Designing a minibinder against the small subunit of exodeoxyribonuclease 7

The target is the small subunit of exodeoxyribonuclease 7 from Methylacidiphilum, or possibly one domain of it. The site is a largely helical surface where hydrophobic side chains lie among charged and polar ones.

Target sequence: MSQIDKQSGGEKEMRFEEAFKKLQEIVNSLESGQMPLEDLLQKYEEGRRLLKICDEKLNEAEQRIIVLSAKQDNGGGAKEN

Starting binder, 82 residues: SPSSSSSASAALRRLLRLARRFLAGEFSRLSPADEEEFRRIPEEVEDSDAPEELKEAVREVASAKDPRARGEGLAKVLEALR

Here is the predicted structure of the unmutated complex.
């Protein structure tokens, strides 16, 4: 079958909801548990990656809104010709 | 007028920037003013031509009582904006 990593296309497959849930689990672990330094470092690195994914998704959505808003403003006011 | 669409766009941008601050503060940095803004933004979206699905998602973010519920609502906002 086509199970050969078509589903593991990297960060483009992970949705905001999944990344956020995993990030929240990491934060909870860091607040409530004692853990060996090795585990702490690994969770910190994973948390940074998940945070970047979440932030990137939010930024992409804002960028689309900015572009749409700029086109509306230019069409309404700055039409000279 | 594009005022309805422009108003929703401004409100959604504020929501997304507020959400990024929420993330940067590790879920615990929202001031009472930021919490109030999460509640006020949906009114601007409700008054717009936004799809009902987006309005529901924005309302879910506004009524969230904990970070998990807020994140689930944000995920729905992003899905509706695709």
């Amino acid at each position: 079958m086509s199970q050969i990593d078509k589903q593991s296309g990297g960060e483009k497959e992970m949705r905001f909801e999944e990344a956020f849930k995993k990030l929240q689990e990491i934060v909870n672990s860091l607040e409530s548990g004692q853990m060996p330094l090795e585990d702490l470092l690994q969770k910190y690195e994973e948390g940074r990656r998940l945070l970047k994914i979440c932030d990137e998704k939010l930024n992409e959505a804002e960028q689309r809104i900015i572009v749409l808003s700029a086109k509306q403003d230019n069409g309404g006011g700055a039409k000279e010709n | 007028s594009p005022s309805s669409s422009s108003s929703a766009s401004a409100a959604l941008r504020r929501l997304l920037r507020l959400a990024r601050r929420f993330l940067a503060g590790e879920f615990s940095r929202l001031s009472p003013a930021d919490e109030e803004e999460f509640r006020r933004i949906p009114e601007e979206v409700e008054d717009s031509d936004a799809p009902e699905e987006l309005k529901e998602a924005v309302r879910e973010v506004a009524s969230a009582k904990d970070p998990r519920a807020r994140g689930e609502g944000l995920a729905k906002v992003l899905e509706a904006l695709r």

Every structure and outcome here is computed, and none is measured. Each variant is made from and compared with the template, the best design so far. The starting binder cannot be placed reliably on the target.

With arginine 68 to valine and leucine 78 to phenylalanine, both in the binder's fourth helix, the interface is predicted to bind worse. Neither variant nor template finds a dependable position, so there are no contacts to explain the difference.

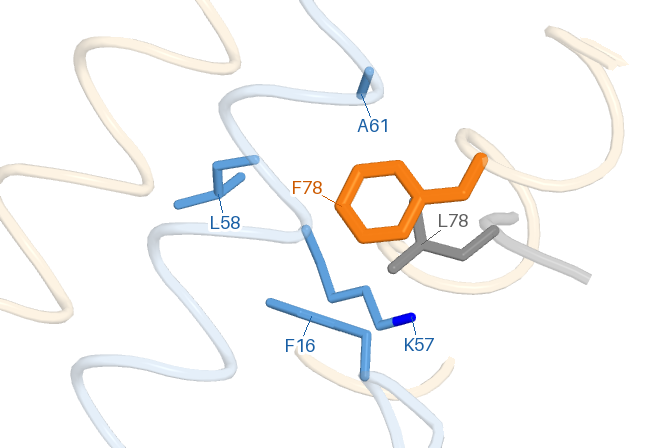
Binder leucine 78 to phenylalanine near target Phe16, Lys57, Leu58 and Ala61, with the old side chain gray, the new one orange and target residues blue. These views use one predicted model apiece and draw its polar contacts as dashes; the discussion ignores those that don't recur across predictions.

Serine 4 to leucine and serine 7 to proline give a variant that, all told, is expected to bind much more strongly. The binder now has a defined position. Its Leu4, in the N-terminal loop, lies against target Ile65 and Leu68 and makes a backbone-to-backbone hydrogen bond with Leu68. Leucine plausibly covers this greasy patch as serine cannot. Pro7 makes no lasting contact but might stabilize the start of helix 1, so the credit stays shared. This becomes the template.

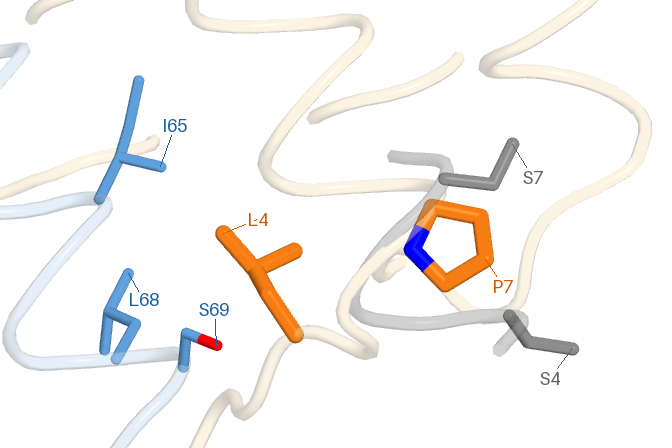
Serine 4 to leucine and serine 7 to proline near target Ile65, Leu68 and Ser69, with the old binder laid onto the new pose.

I'd call leucine 74 to methionine with arginine 82 to glutamate a heavy loser for predicted binding. In helix 4, Met74 touches target Phe16 just as leucine does. At the binder's C-terminus, Arg82 rests against the like-charged target Arg64, whereas Glu82 makes a backbone hydrogen bond to it. That looks favorable, so the contacts don't explain the loss.

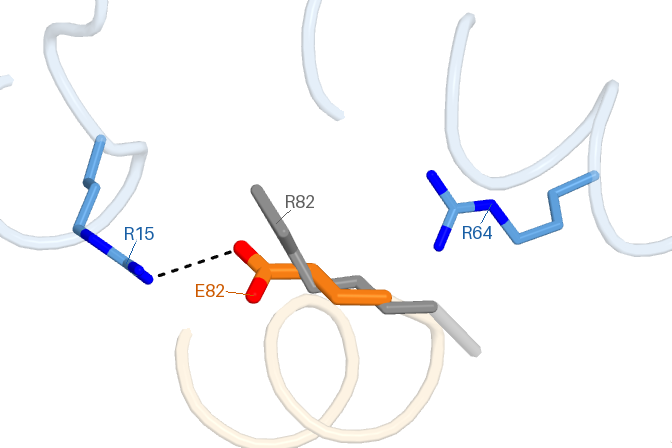
Arginine 82 to glutamate, with target Arg15 and Arg64.

For serine 3 to histidine, arginine 20 to isoleucine and arginine 82 to glutamine, the modelled interface binds far worse, and the placement becomes unreliable. In the template, Ser3 touches target Gln72 and Arg82 touches Arg64. Arg20, in helix 1, forms a salt bridge with target Asp55, hydrogen-bonds to Asn59 and leans on Leu58. Isoleucine can supply neither polar interaction, which makes it my main suspect.

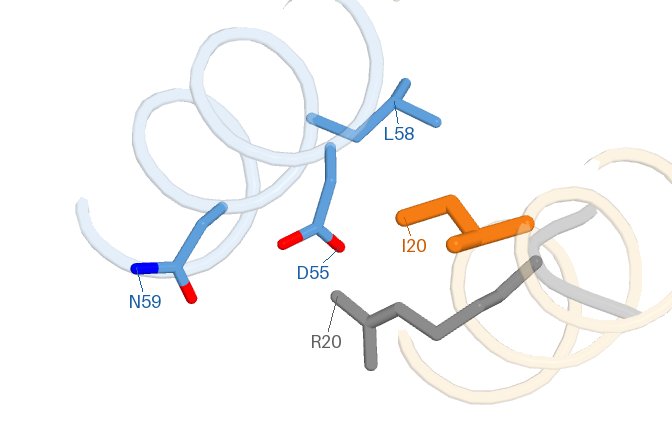
Arginine 20 to isoleucine, with target Asp55, Leu58 and Asn59.

The variant with leucine 4 to serine, leucine 16 to proline and alanine 19 to glutamine is predicted to bind much more weakly, with no settled position. It gives up the leucine on target Ile65 and Leu68, along with Leu16, which covers target Ala61, Glu62 and Ile65. Proline probably also distorts helix 1, and glutamine may crowd target Leu58 where Ala19 fits.

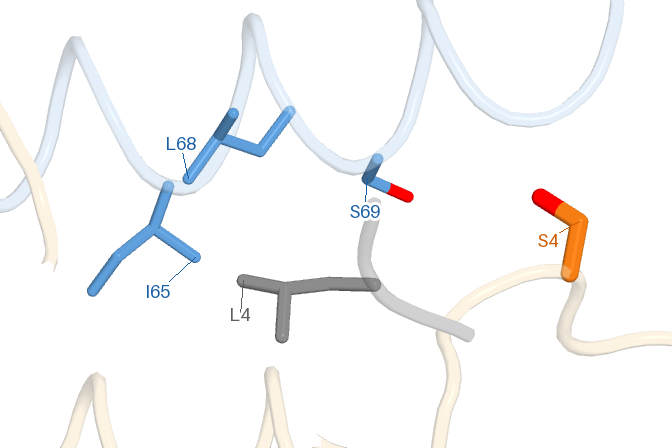
Leucine 4 to serine near target Ile65, Leu68 and Ser69, with the variant laid onto the earlier design's pose.

Arginine 20 to tryptophan, leucine 23 to glycine and phenylalanine 27 to methionine make what I'd call a big loser in the prediction. The docking becomes uncertain. Arg20's salt bridge is gone, and glycine offers no side chain where binder Leu23 meets target Phe20 and Leu58. Phe27, in the following loop, lies on target Phe20, Leu23 and Val27 in the template, but its share of the loss can't be separated.

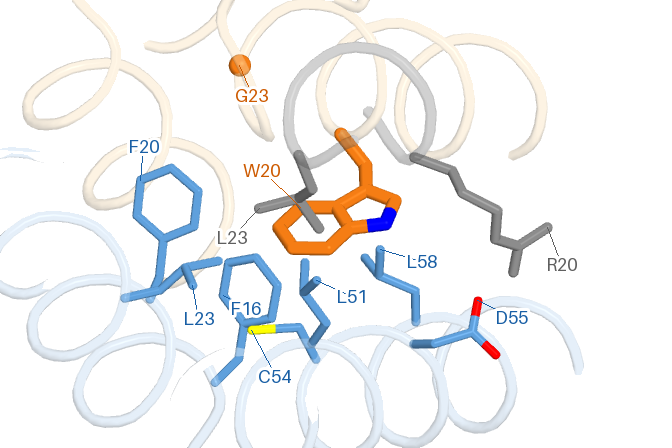
Arginine 20 to tryptophan and leucine 23 to glycine, with target Phe16, Phe20, Leu23, Leu51, Cys54, Asp55 and Leu58.

With serine 5 to asparagine, serine 9 to glutamate, phenylalanine 22 to alanine and arginine 68 to histidine, the computed interface binds far worse and loses its defined position. The two serines only graze the target around Ser69, and binder Arg68 sits near the like-charged target Lys21. The clearest cost is probably in helix 1, where alanine removes the ring that Phe22 sets against target Phe20.

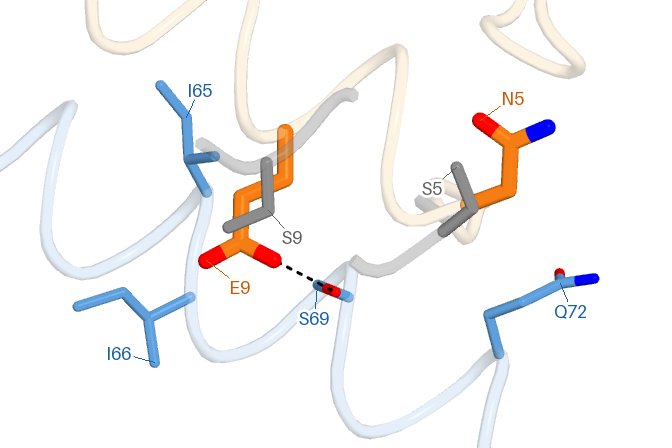
Serine 9 to glutamate and serine 5 to asparagine, with target Ile65, Ile66, Ser69 and Gln72.

Leucine 4 to tyrosine, serine 9 to glutamine, leucine 16 to phenylalanine and arginine 68 to glutamine are together expected to weaken binding greatly. No reliable arrangement remains. Both leucines flanking target Ile65 become aromatic, and rigid rings may fit there less well. Any relief from removing the positive charge near target Lys21 fails to compensate.

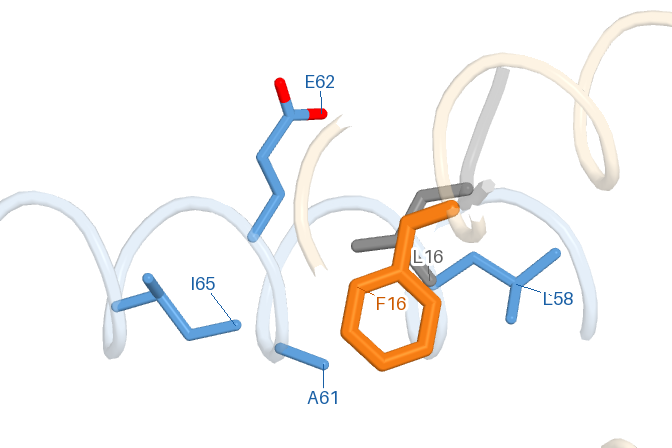
Leucine 16 to phenylalanine, with target Leu58, Ala61, Glu62 and Ile65.

I'd call serine 1 to threonine with glycine 71 to tyrosine a severe loser for modelled binding. The binder's position is again uncertain. Ser1 has no persistent contact to lose, but Gly71, in helix 4, skims target Phe16 and Phe20, and I suspect there is too little room there for tyrosine.

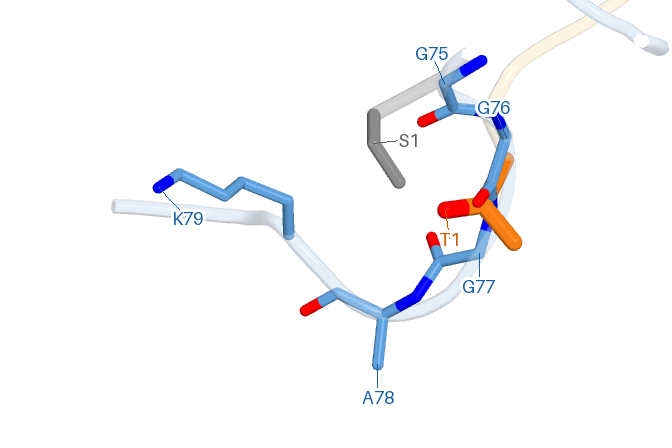
Serine 1 to threonine near target Gly75, Gly76, Gly77, Ala78 and Lys79, with the variant laid onto the earlier design's pose.

For leucine 16 to isoleucine, arginine 20 to methionine and leucine 23 to lysine, the interface is predicted to bind far worse, without a trustworthy placement. Methionine cannot pair with target Asp55, lysine brings a charge toward target Phe20 and Leu58, and isoleucine changes the shape presented to Ala61 and Ile65. Any of these helix 1 substitutions could contribute.

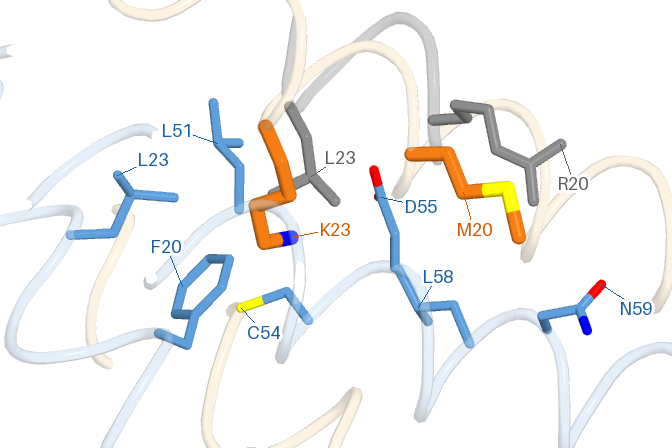
Leucine 23 to lysine and arginine 20 to methionine, with target Phe20, Leu23, Leu51, Cys54, Asp55, Leu58 and Asn59.

Leucine 4 to phenylalanine, phenylalanine 22 to isoleucine and leucine 81 to methionine yield a variant computed to bind much more weakly, with no dependable docking. In the template, Leu4 and Leu81 both touch target Ile65, and Phe22 touches Phe20. All three replacements are hydrophobic, which suggests that shape matters as well as greasiness.

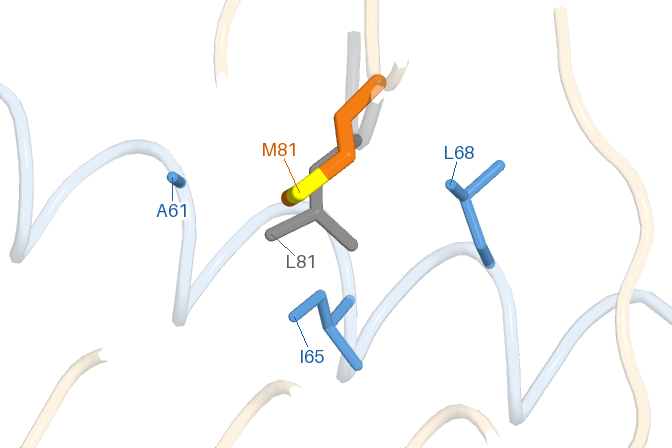
Leucine 81 to methionine, with target Ala61, Ile65 and Leu68.

I'd call phenylalanine 22 to tryptophan, phenylalanine 27 to alanine and arginine 29 to proline a winner for predicted binding. Trp22 keeps the contact with target Phe20, perhaps covering it better with a broader ring. Ala27 gives up phenylalanine's contacts, and position 29 stays off the target. Elsewhere, binder Leu4 loses target Ile65, Ala19 mostly leaves Leu58, and Arg13 loses its salt bridge with Glu62. The contacts therefore don't readily explain the gain, but this becomes the template.

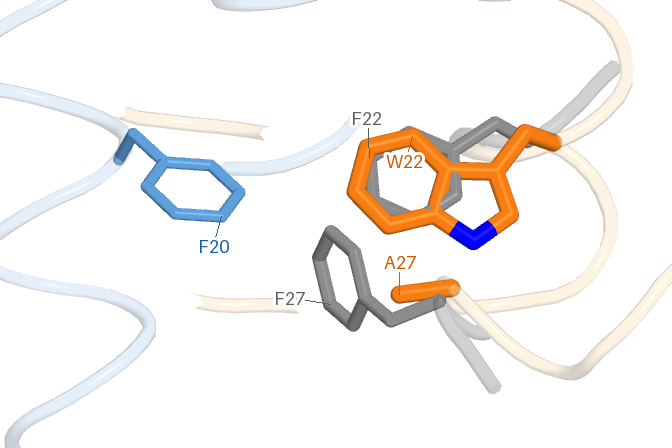
Phenylalanine 27 to alanine and phenylalanine 22 to tryptophan near target Phe20, with the old binder laid onto the new pose.

With leucine 4 to asparagine, alanine 19 to isoleucine and leucine 78 to glutamate, the modelled interface binds far worse and the placement dissolves. Binder Leu78 nestles among target Phe16, Lys57, Leu58 and Ala61, a mostly nonpolar setting where a carboxylate should be costly despite the lysine. Asparagine is also a poor partner for target Leu68, and isoleucine adds bulk where Ala19 just brushes Leu58.

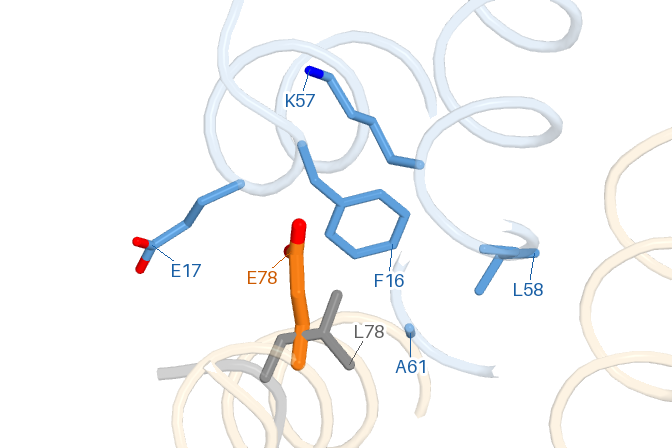
Leucine 78 to glutamate, with target Phe16, Glu17, Lys57, Leu58 and Ala61.

The variant with serine 3 to proline, proline 42 to alanine and serine 48 to threonine is, all told, expected to bind more strongly. Pro3 gives up serine's hydrogen bond to target Gln72 but rests against both Lys71 and Gln72. Binder Ser1 now reaches target Leu68, Leu4 regains Ile65, and Arg13 touches Glu62. Proline may brace the N-terminal loop, although positions 42 and 48, both off the interface, could help indirectly. This is the new template.

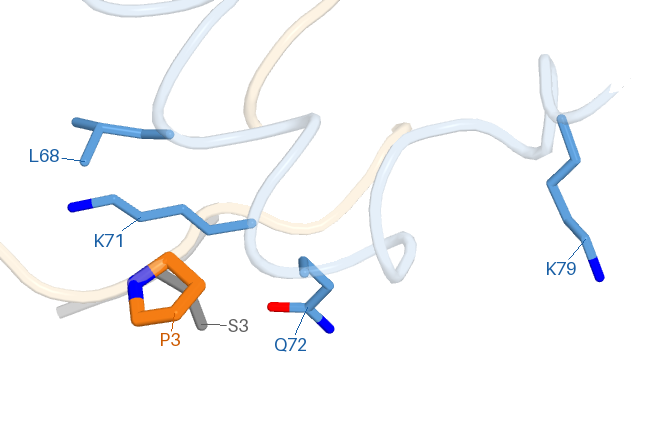
Serine 3 to proline, with target Leu68, Lys71, Gln72 and Lys79.

Glutamate 26 to valine with alanine 33 to glutamate is, I'd say, a loser for computed binding. Neither original residue holds onto the target. Val26, in the loop after helix 1, only brushes target Val27 and Leu51, and Glu33, in helix 2, stays clear. These contacts offer no obvious cause.

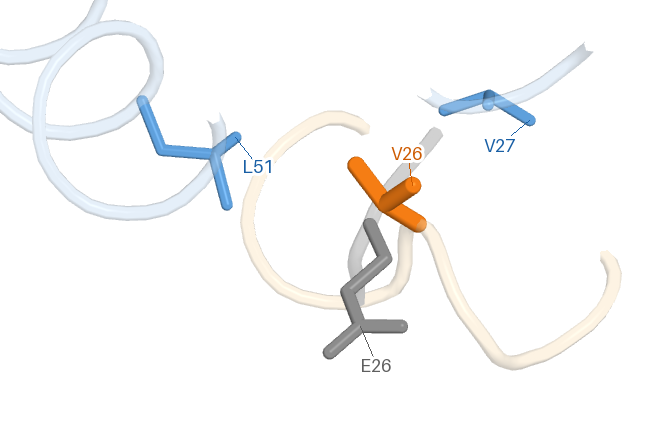
Glutamate 26 to valine, with target Val27 and Leu51.

For serine 6 to glycine, leucine 74 to methionine and alanine 75 to tyrosine, the interface is predicted to bind far worse. The three positions keep their respective target neighbors, Ser69, Phe16 and Glu17. However, binder Leu78 loses target Lys57 and Ala61, while binder Leu23 picks up Phe16. Tyrosine may be levering helix 4 away, though Met74 has now appeared in two poor variants.

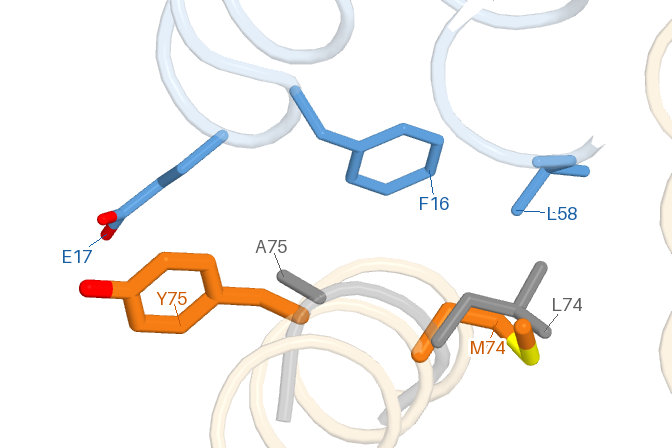
Alanine 75 to tyrosine and leucine 74 to methionine, with target Phe16, Glu17 and Leu58.

Leucine 23 to valine, glutamate 26 to valine, serine 28 to glycine and alanine 33 to glutamate give a variant expected to bind more strongly. Binder Val23 keeps target Phe20 but lets go of Leu51 and Leu58, and Arg13 loses Glu62. Val26 grazes target Val27, while positions 28 and 33 make no lasting contact. Val26 and Glu33 alone do worse on this same template, so the gain seems to need Val23, Gly28 or both, though the reduced contacts don't say why. All four are carried forward.

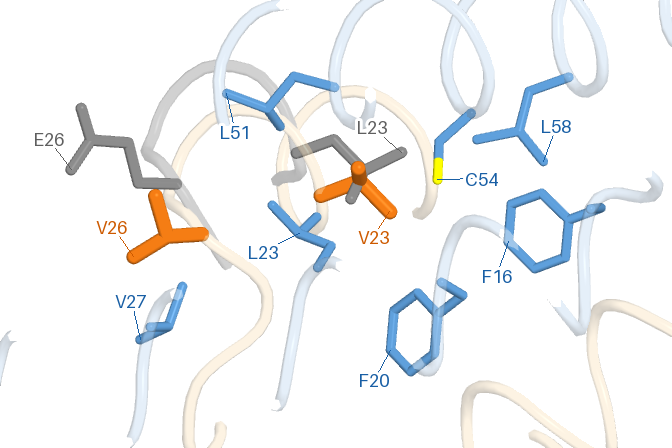
Leucine 23 to valine and glutamate 26 to valine, with target Phe16, Phe20, Leu23, Val27, Leu51, Cys54 and Leu58.

I'd call proline 3 to histidine, serine 5 to proline, arginine 20 to isoleucine and glutamate 72 to arginine a heavy loser for predicted binding. The binder can no longer be placed reliably. In this template Arg20 bridges both target Asp55 and Glu62 and hydrogen-bonds to Asn59, none of which isoleucine can do. The loop beside target Lys71 and Gln72 changes too. Reversing the charge of binder Glu72 near target Glu17 looks helpful but does not rescue the variant.

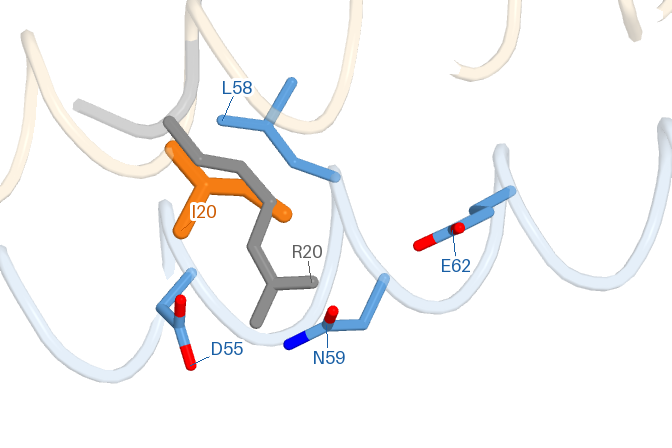
Arginine 20 to isoleucine, with target Asp55, Leu58, Asn59 and Glu62.

The best design overall is the template that introduces Val23 and Gly28. It is predicted to bind far better than the start, with a confidently modelled interface.

Final sequence: SPPLSSPASAALRRLLRLARRWVAGVAGPLSPEDEEEFRRIAEEVEDTDAPEELKEAVREVASAKDPRARGEGLAKVLEALR

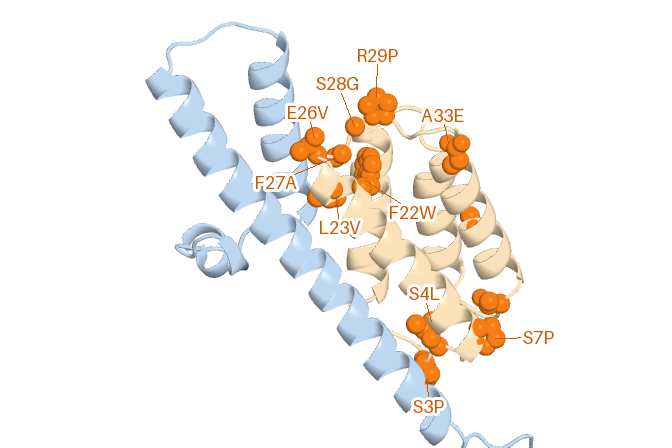
The final complex, with the target pale blue, the binder pale orange and side chains that differ from the start as orange spheres.

The predictions favor a binder that covers the target's hydrophobic stripe with helices 1 and 4 and the N-terminal loop. At one end, binder Leu4 meets target Ile65 and Leu68 and adds a backbone hydrogen bond, with Pro3 against Lys71 and Gln72. Binder Leu12, Arg13, Leu16 and Leu81 also surround Ile65. At the other end, binder Trp22, Val23 and Ala27 meet target Phe20, while Leu74 and Leu78 cover Phe16, with Leu78 extending to Leu58 and Ala61. Along the polar edge, the models favor arginine at binder position 20 for target Asp55, Asn59 and Glu62, and binder Glu79 pairs with target Arg15.

The predictions disfavor replacing Leu4, Leu16 or Arg20, losing the aromatic ring at 22, putting charge at 23 or 78, using methionine at 74, and adding bulk at 19, 71 or 75. Since every variant combines substitutions, these are inferences from grouped changes, best supported at positions 4, 16 and 20, where several different replacements all accompany large predicted losses.